# A nanobody against a bacterial DUF5329 protein

The target is a bacterial protein containing a DUF5329 domain. Its binding site spans helices rich in basic side chains, polar strands, and loops that present an isoleucine and a threonine.

Target sequence: MTRRIFLLLFAMTASLFAREAKEDARIDALLKKVASLEGATFIRNGSEHSAKEAAGHLRKKLGRAGERVKTAEDFIDGCATKSSITGKPYKIRFSDGSEKESGPYLHGELKKIGAAG

Starting nanobody: EVQLVESGGGLVQPGGSLRLSCAASGVTSSDNLMGWFRQAPGKGREFVATHQTGSRGSRTNYADSVKGRFTISRDNAGNSVYLQMNSLRAEDTAVYYCLFADDDLADDPGDDFYWGQGTQVTVSS

Folding the sequences together gives this model.
């Protein structure tokens, strides 16, 4: 009884930790990518922000979302796509003047991280 | 600790007007966000309007359902926010909650936000 139950509990926790560690690494890579976009302007509810400010903001949102974020895709969709207050999409204006919505942009970057990996 | 006191709710007929007020105390930063959410029976809290102010200037945002009918504003001291609600409709019936964030760049209504107790607005003939 007790040994079999113990092994099942350990297997469940090991699976949970392995899943979270892999996803944490993917989320870290996305946050580093955001922080690396020097010269880009991040637009949120009509306010303009630097890459460093945007990365800090996303880390704060991730912390508040906690365990509700299970995957890097959850992070993009729940934290990095649109304002949790107004529902307006976040945008990135790159140094060449082009603009993209943050959600689709980061999904694209996530595929590159997976392909390289 | 920031505390929020809402007032101005009540019963009003369709097409009527109400002005909600929310006074904040304990505010320590001039860079902040105030605004209004509402909650109708059986529904989640719905964004209505926000007013951000600080070193980056002032900005307002409105839900599409209230644009042109509602106007958010602040007093000169910046510690009170108002919601002028005109052309009220039955679907505007809800408890209206004031919100405050100690960061005008705040964008997550989780634990970083302070909420008032709510004031009831009822639009009925």
């Amino acid at each position: 009884m007790t040994r079999r139950i113990f092994l099942l509990l350990f297997a469940m926790t090991a699976s949970l930790f392995a899943r979270e560690a892999k996803e944490d690494a993917r989320i870290d890579a996305l946050l580093k990518k955001v922080a690396s976009l020097e010269g880009a302007t991040f637009i949120r509810n009509g306010s303009e922000h630097s890459a460093k400010e945007a990365a800090g903001h996303l880390r704060k949102k991730l912390g508040r979302a906690g365990e509700r974020v299970k995957t890097a895709e959850d992070f993009i969709d729940g934290c990095a796509t649109k304002s949790s207050i107004t529902g307006k999409p976040y945008k990135i204006r790159f140094s060449d003047g082009s603009e993209k919505e943050s959600g689709p942009y980061l999904h694209g970057e996530l595929k590159k991280i997976g392909a390289a990996g | 600790e920031v505390q929020l006191v809402e007032s101005g709710g009540g019963l009003v007929q369709p097409g009527g007007s109400l002005r909600l007020s929310c006074a904040a105390s304990g505010v320590t930063s001039s860079d902040n966000l105030m605004g209004w959410f509402r909650q109708a029976p059986g529904k989640g809290r719905e964004f209505v309007a926000t007013h951000q102010t600080g070193s980056r200037g002032s900005r307002t945002n409105y839900a599409d359902s209230v644009k042109g009918r509602f106007t958010i504003s602040r007093d000169n001291a910046g510690n009170s926010v108002y919601l002028q609600m005109n052309s009220l409709r039955a679907e505007d019936t809800a408890v209206y909650y004031c919100l405050f964030a100690d960061d005008d760049l705040a964008d997550d209504p989780g634990d970083d936000f302070y909420w008032g107790q709510g004031t009831q607005v009822t639009v009925s003939s």

All structures and outcomes come from computational prediction, and none has been checked by experiment. Residues are numbered sequentially along each chain, without an antibody numbering scheme. Each round mutates the working design, the best so far, and is compared with it.

At the start, the binder's acidic CDR3 loop meets target K60, K61 and R64, its CDR2 reaches target S47 and E53, and its framework rests on target I85 and T86.

## Round 1: D107F and D112Y

With D107F and D112Y, predicted binding is essentially unchanged, and neither is kept. Binder D107 gives up hydrogen bonds to target N45, S83 and Y90 and a salt bridge to K61, while D112 loses its bridges to target K60 and R64. The binder shifts, setting F107 against target A65, R68 and V69, where new packing may offset the losses.

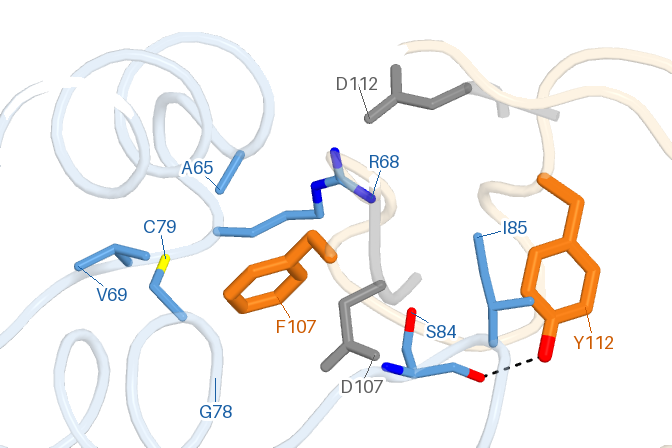
D107F and D112Y, with old side chains in gray, new ones in orange, and target residues including A65, R68 and V69 in blue. Here and below, any dashes link polar atoms that lie close in one sampled model; the text goes by what most predictions agree on, which may be fewer bonds.

## Round 2: R56L and L105I

Predicted affinity falls with R56L and L105I. Leucine cannot reproduce the salt bridge from binder R56 to target E53, and isoleucine may fit less well where L105 meets target R44 and H49. The variant cannot be placed reliably, so both explanations are tentative.

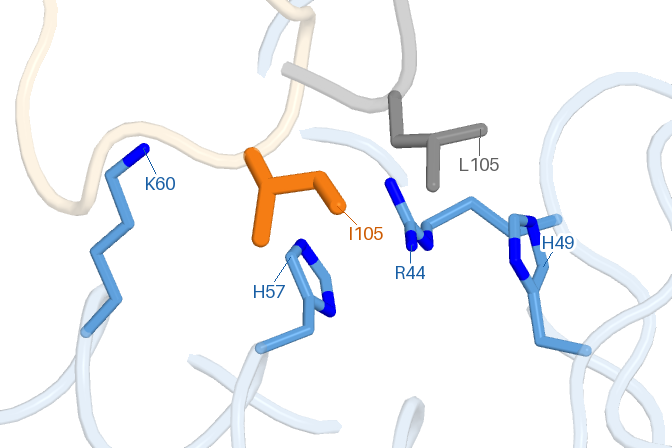
L105I overlaid on the earlier pose, with target R44, H49, H57 and K60.

## Round 3: T50L

T50L scores above the working design and is carried forward. The CDR2 threonine only grazes target I85 and T86, whereas leucine packs against I85. A longer, nonpolar side chain probably covers this hydrophobic residue better. Binder D107 also gains a hydrogen bond to the backbone of target S84.

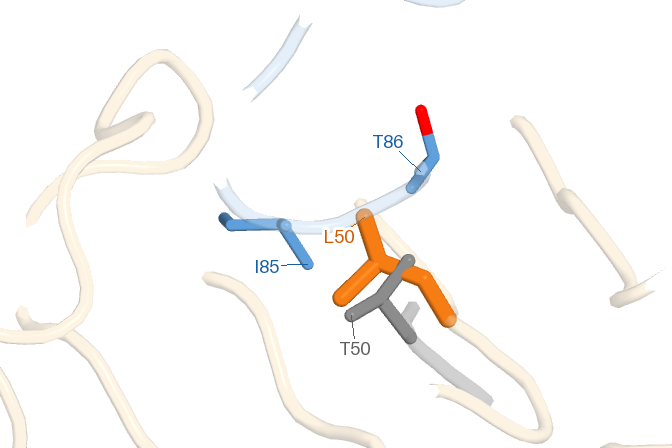
T50L with target I85 and T86.

## Round 4: L33H and L50Y

The modelled interaction gets weaker with L33H and L50Y. Binder position 33 loses its faint contact with target I85. Y50 lies against target I85 and T86 and hydrogen-bonds to N45, but the pose moves and binder D107 loses its bond to target S83. The ring may be too bulky, though its effect is not isolated.

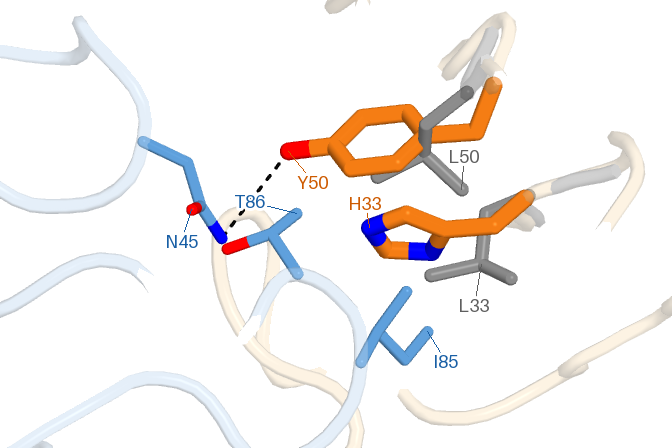
L50Y and L33H with target N45, I85 and T86.

## Round 5: R56H and D112Y

R56H with D112Y is expected to give a weaker binder. H56 retains a hydrogen bond to the backbone of target E48 but loses arginine's contacts with H49 and E53. Binder Y112 only brushes target R64, where aspartate forms a salt bridge. Losing two charge pairs is a plausible cause.

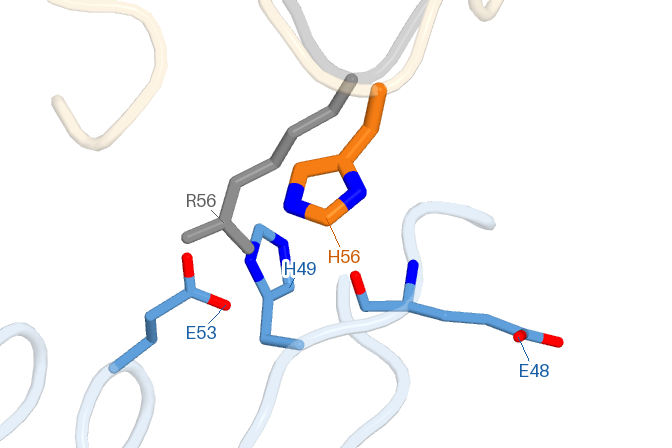
R56H with target E48, H49 and E53.

## Round 6: R59Y and D107T

Predicted binding is reduced by R59Y and D107T. Binder Y59 still touches target S47, without arginine's hydrogen bond. In a shifted pose, T107 bonds to target R68 in place of N45, S83 and Y90. A neutral hydroxyl seems a poor substitute for the carboxylate, although either mutation could contribute.

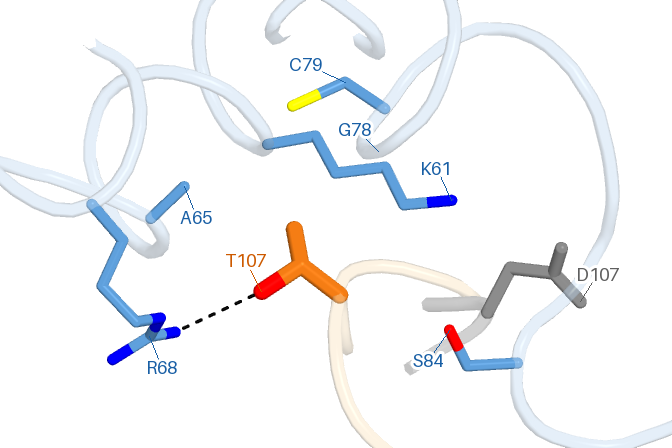
D107T with target residues including K61, A65, R68 and S84.

## Round 7: D103Y

Predicted affinity falls sharply with D103Y. Binder D103 forms a salt bridge with target K60, and the tyrosine variant has no dependable pose. The lost charge, the added bulk or both may unsettle CDR3.

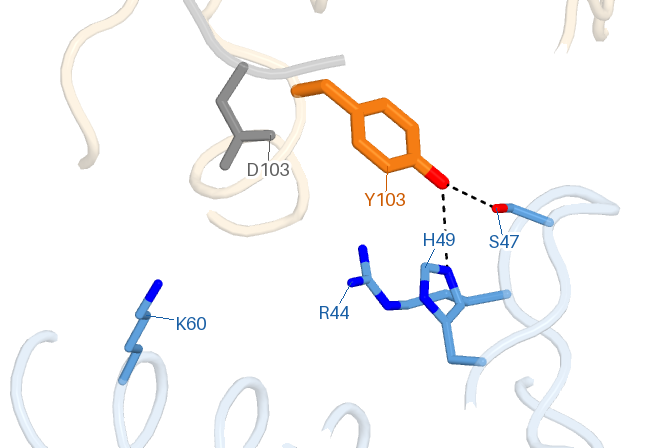
D103Y with target R44, S47, H49 and K60.

## Round 8: D103Y and D108E

The pair D103Y and D108E scores far below the working design. Glutamate preserves the charge that binder D108 offers target R64, but does not compensate for the tyrosine. The pose is again uncertain, and the effect of D108E alone is unknown.

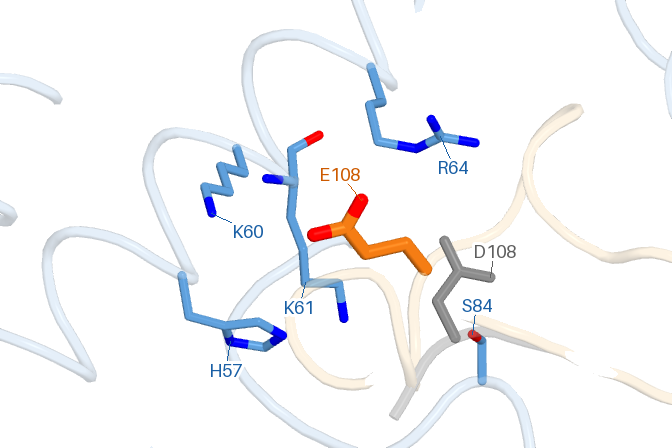
D108E with target H57, K60, K61, R64 and S84.

## Round 9: F113G

F113G weakens the modelled interaction. Glycine removes the ring that rests on target I85, and binder D103 and L105 lose contacts with target K60 and H49, respectively. The phenylalanine may therefore both cover I85 and brace CDR3.

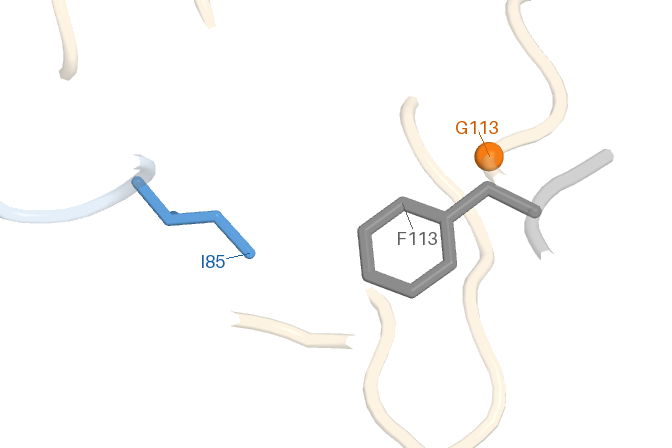
F113G with target I85.

## Round 10: R56Y and L105F

Predicted binding is greatly reduced with R56Y and L105F. The binder shifts, and both rings lie against target H49 and H57. Gone are the salt bridge to target E53 and hydrogen bonds to E48, H49 and R44, suggesting that aromatic packing cannot replace these polar contacts.

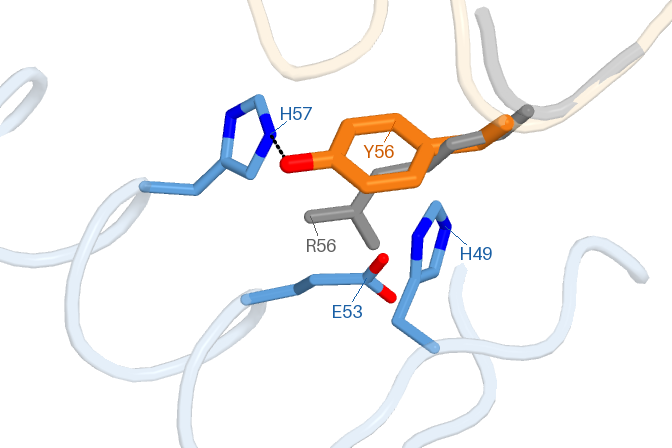
R56Y with target H49, E53 and H57.

## Round 11: D107Q and D108Y

The variant with D107Q and D108Y is expected to be a much weaker binder. The two aspartates pair with target K61 and R64, and both replacements are neutral. Lost charge complementarity is a likely cause, but the new contacts cannot be assigned with confidence.

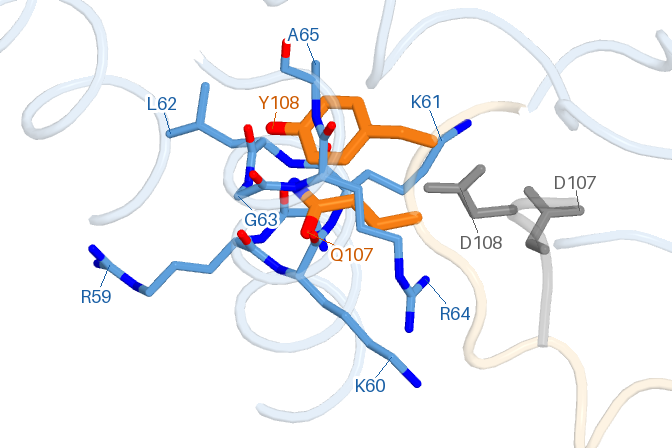
D107Q and D108Y overlaid on the earlier pose, with target L58 through A65.

## Round 12: R56I and D107S

With R56I and D107S, predicted affinity falls steeply. The mutations remove the charges that pair with target E53 and K61, and serine is probably too short to sustain aspartate's hydrogen bonds. No trustworthy pose emerges to check this.

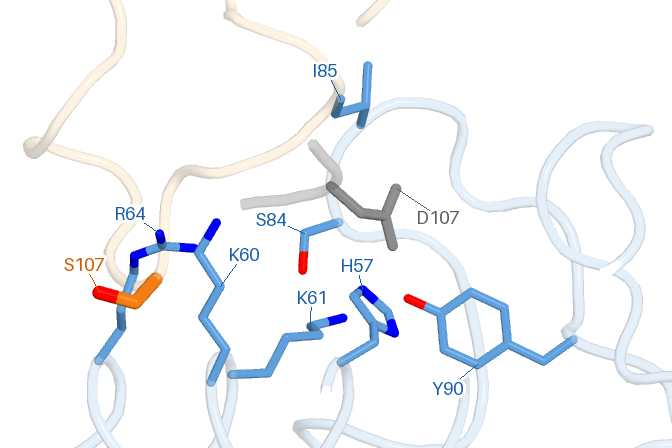
D107S overlaid on the earlier pose, with target residues including H57, K61, S84 and Y90.

## Round 13: F113Q

F113Q scores below the working design. Glutamine scarcely reaches target I85, and although binder L99 gains contact there, D103 and L105 lose the same contacts as with glycine. Both results suggest that position 113 needs a large hydrophobic side chain.

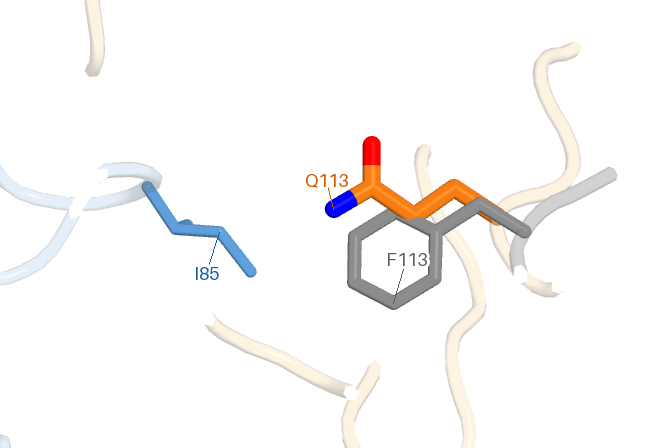
F113Q with target I85.

## Round 14: R56K and L105D

Predicted affinity rises with R56K and L105D, and both join the working design. Lysine keeps the salt bridge to target E53 and the bond to the E48 backbone. Binder D105 trades leucine's packing on target H49 for a salt bridge with R44. That new charge pair may explain the gain, but neither mutation is tested alone.

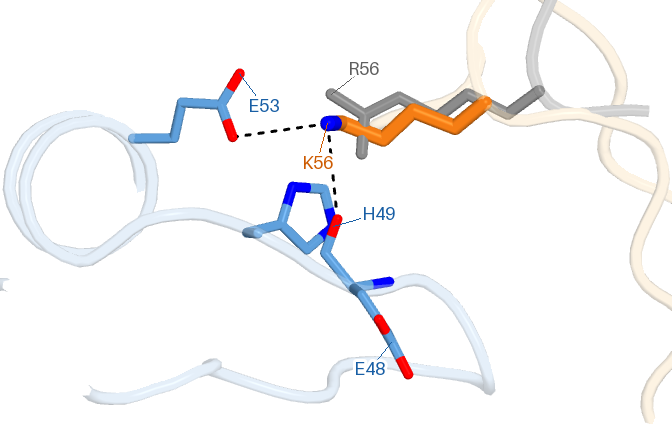
R56K with target E48, H49 and E53.

## Round 15: L33T and D111P

The modelled interaction gets stronger with L33T and D111P, and both are kept. Neither new residue makes a lasting target contact, and the bridge from binder D111 to target R64 disappears. However, binder D107 gains hydrogen bonding to target N45 and H57. Proline may stiffen CDR3 in a favorable shape, though L33T could also contribute.

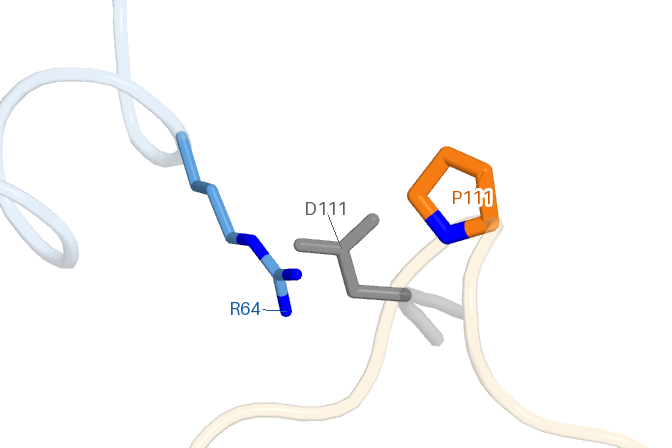
D111P with target R64.

## Round 16: Q52T

Q52T reduces predicted binding. The CDR2 glutamine only skims target N45, and threonine makes no stable contact. Binder D64 loses a salt bridge to target K88, while D107 gains a bond to target S83. These changes do not clearly explain the result.

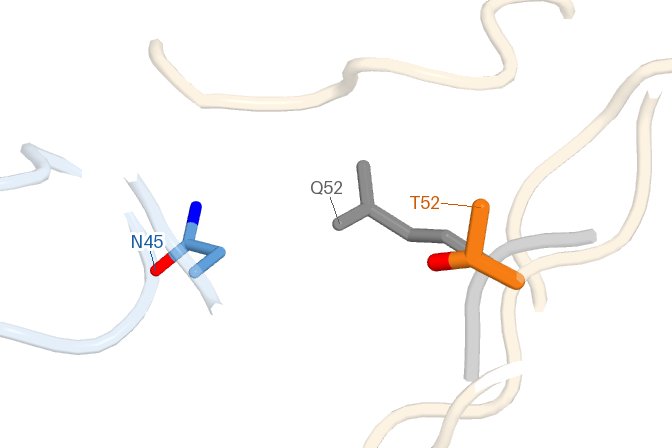
Q52T with target N45.

## Round 17: A106T

A106T scores far below the working design. Alanine lightly touches target N45 and I85, threonine lightly touches R64 and I85, and binder D64 again loses target K88. The contacts hardly account for so large a drop; a branched side chain may strain CDR3.

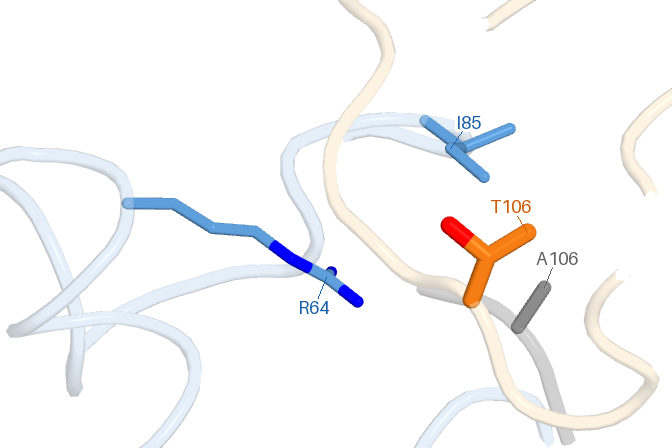
A106T with target R64 and I85.

## Round 18: D107E

The modelled interaction gets much weaker with D107E. Glutamate keeps the hydrogen bonds to target N45, S83 and Y90, but loses the K61 salt bridge, the H57 hydrogen bond and the backbone pairing with I85. Since the charge is the same, the extra methylene probably spoils the geometry.

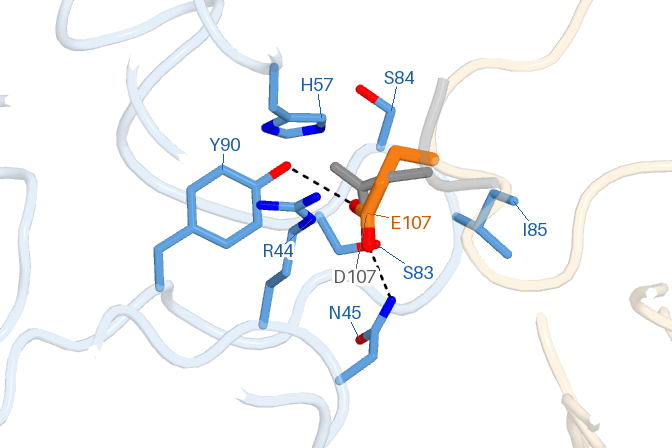
D107E with target R44, N45, H57, S83, S84, I85 and Y90.

## What the target wants from a binder

The best design carries L33T, T50L, R56K, L105D and D111P. It scores far above the starting nanobody, and its interface is predicted with moderate confidence.

Final sequence: EVQLVESGGGLVQPGGSLRLSCAASGVTSSDNTMGWFRQAPGKGREFVALHQTGSKGSRTNYADSVKGRFTISRDNAGNSVYLQMNSLRAEDTAVYYCLFADDDDADDPGPDFYWGQGTQVTVSS

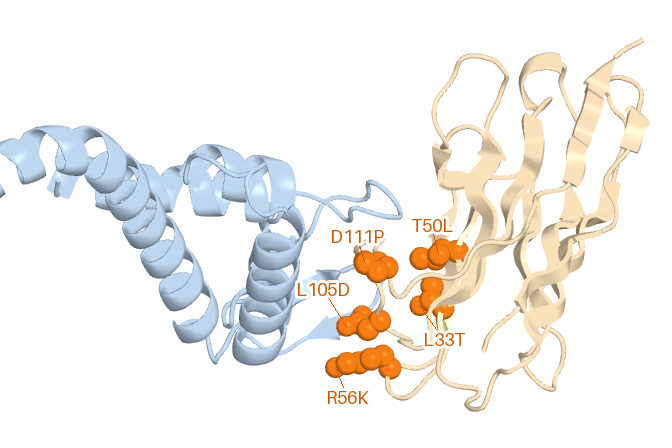
The final complex, with the target in pale blue, the binder in pale orange and the side chains changed from the start as orange spheres.

The predictions favor hydrophobic cover for target I85, supplied by binder F37, F47, L50, P109 and F113. Leucine suits position 50 better than threonine, and a tiny or polar residue at 113 is disfavored.

Beside this cluster, they favor aspartate at binder 107, linking target N45, H57, K61, S83 and Y90. Even glutamate is a poor substitute, and the only variant that replaces it and breaks even, D107F with D112Y, adopts a different pose.

Elsewhere, the preferred designs match charges: a positive residue at binder 56 for target E53, and aspartates at binder 105, 112 and 64 for target R44, R64 and K88, respectively. Not every salt bridge is needed, as the loss of D111 shows. The predictions argue against tyrosine at binder 103, paired aromatics at 56 and 105, and threonine at 52 or 106, two positions that matter despite making little direct contact.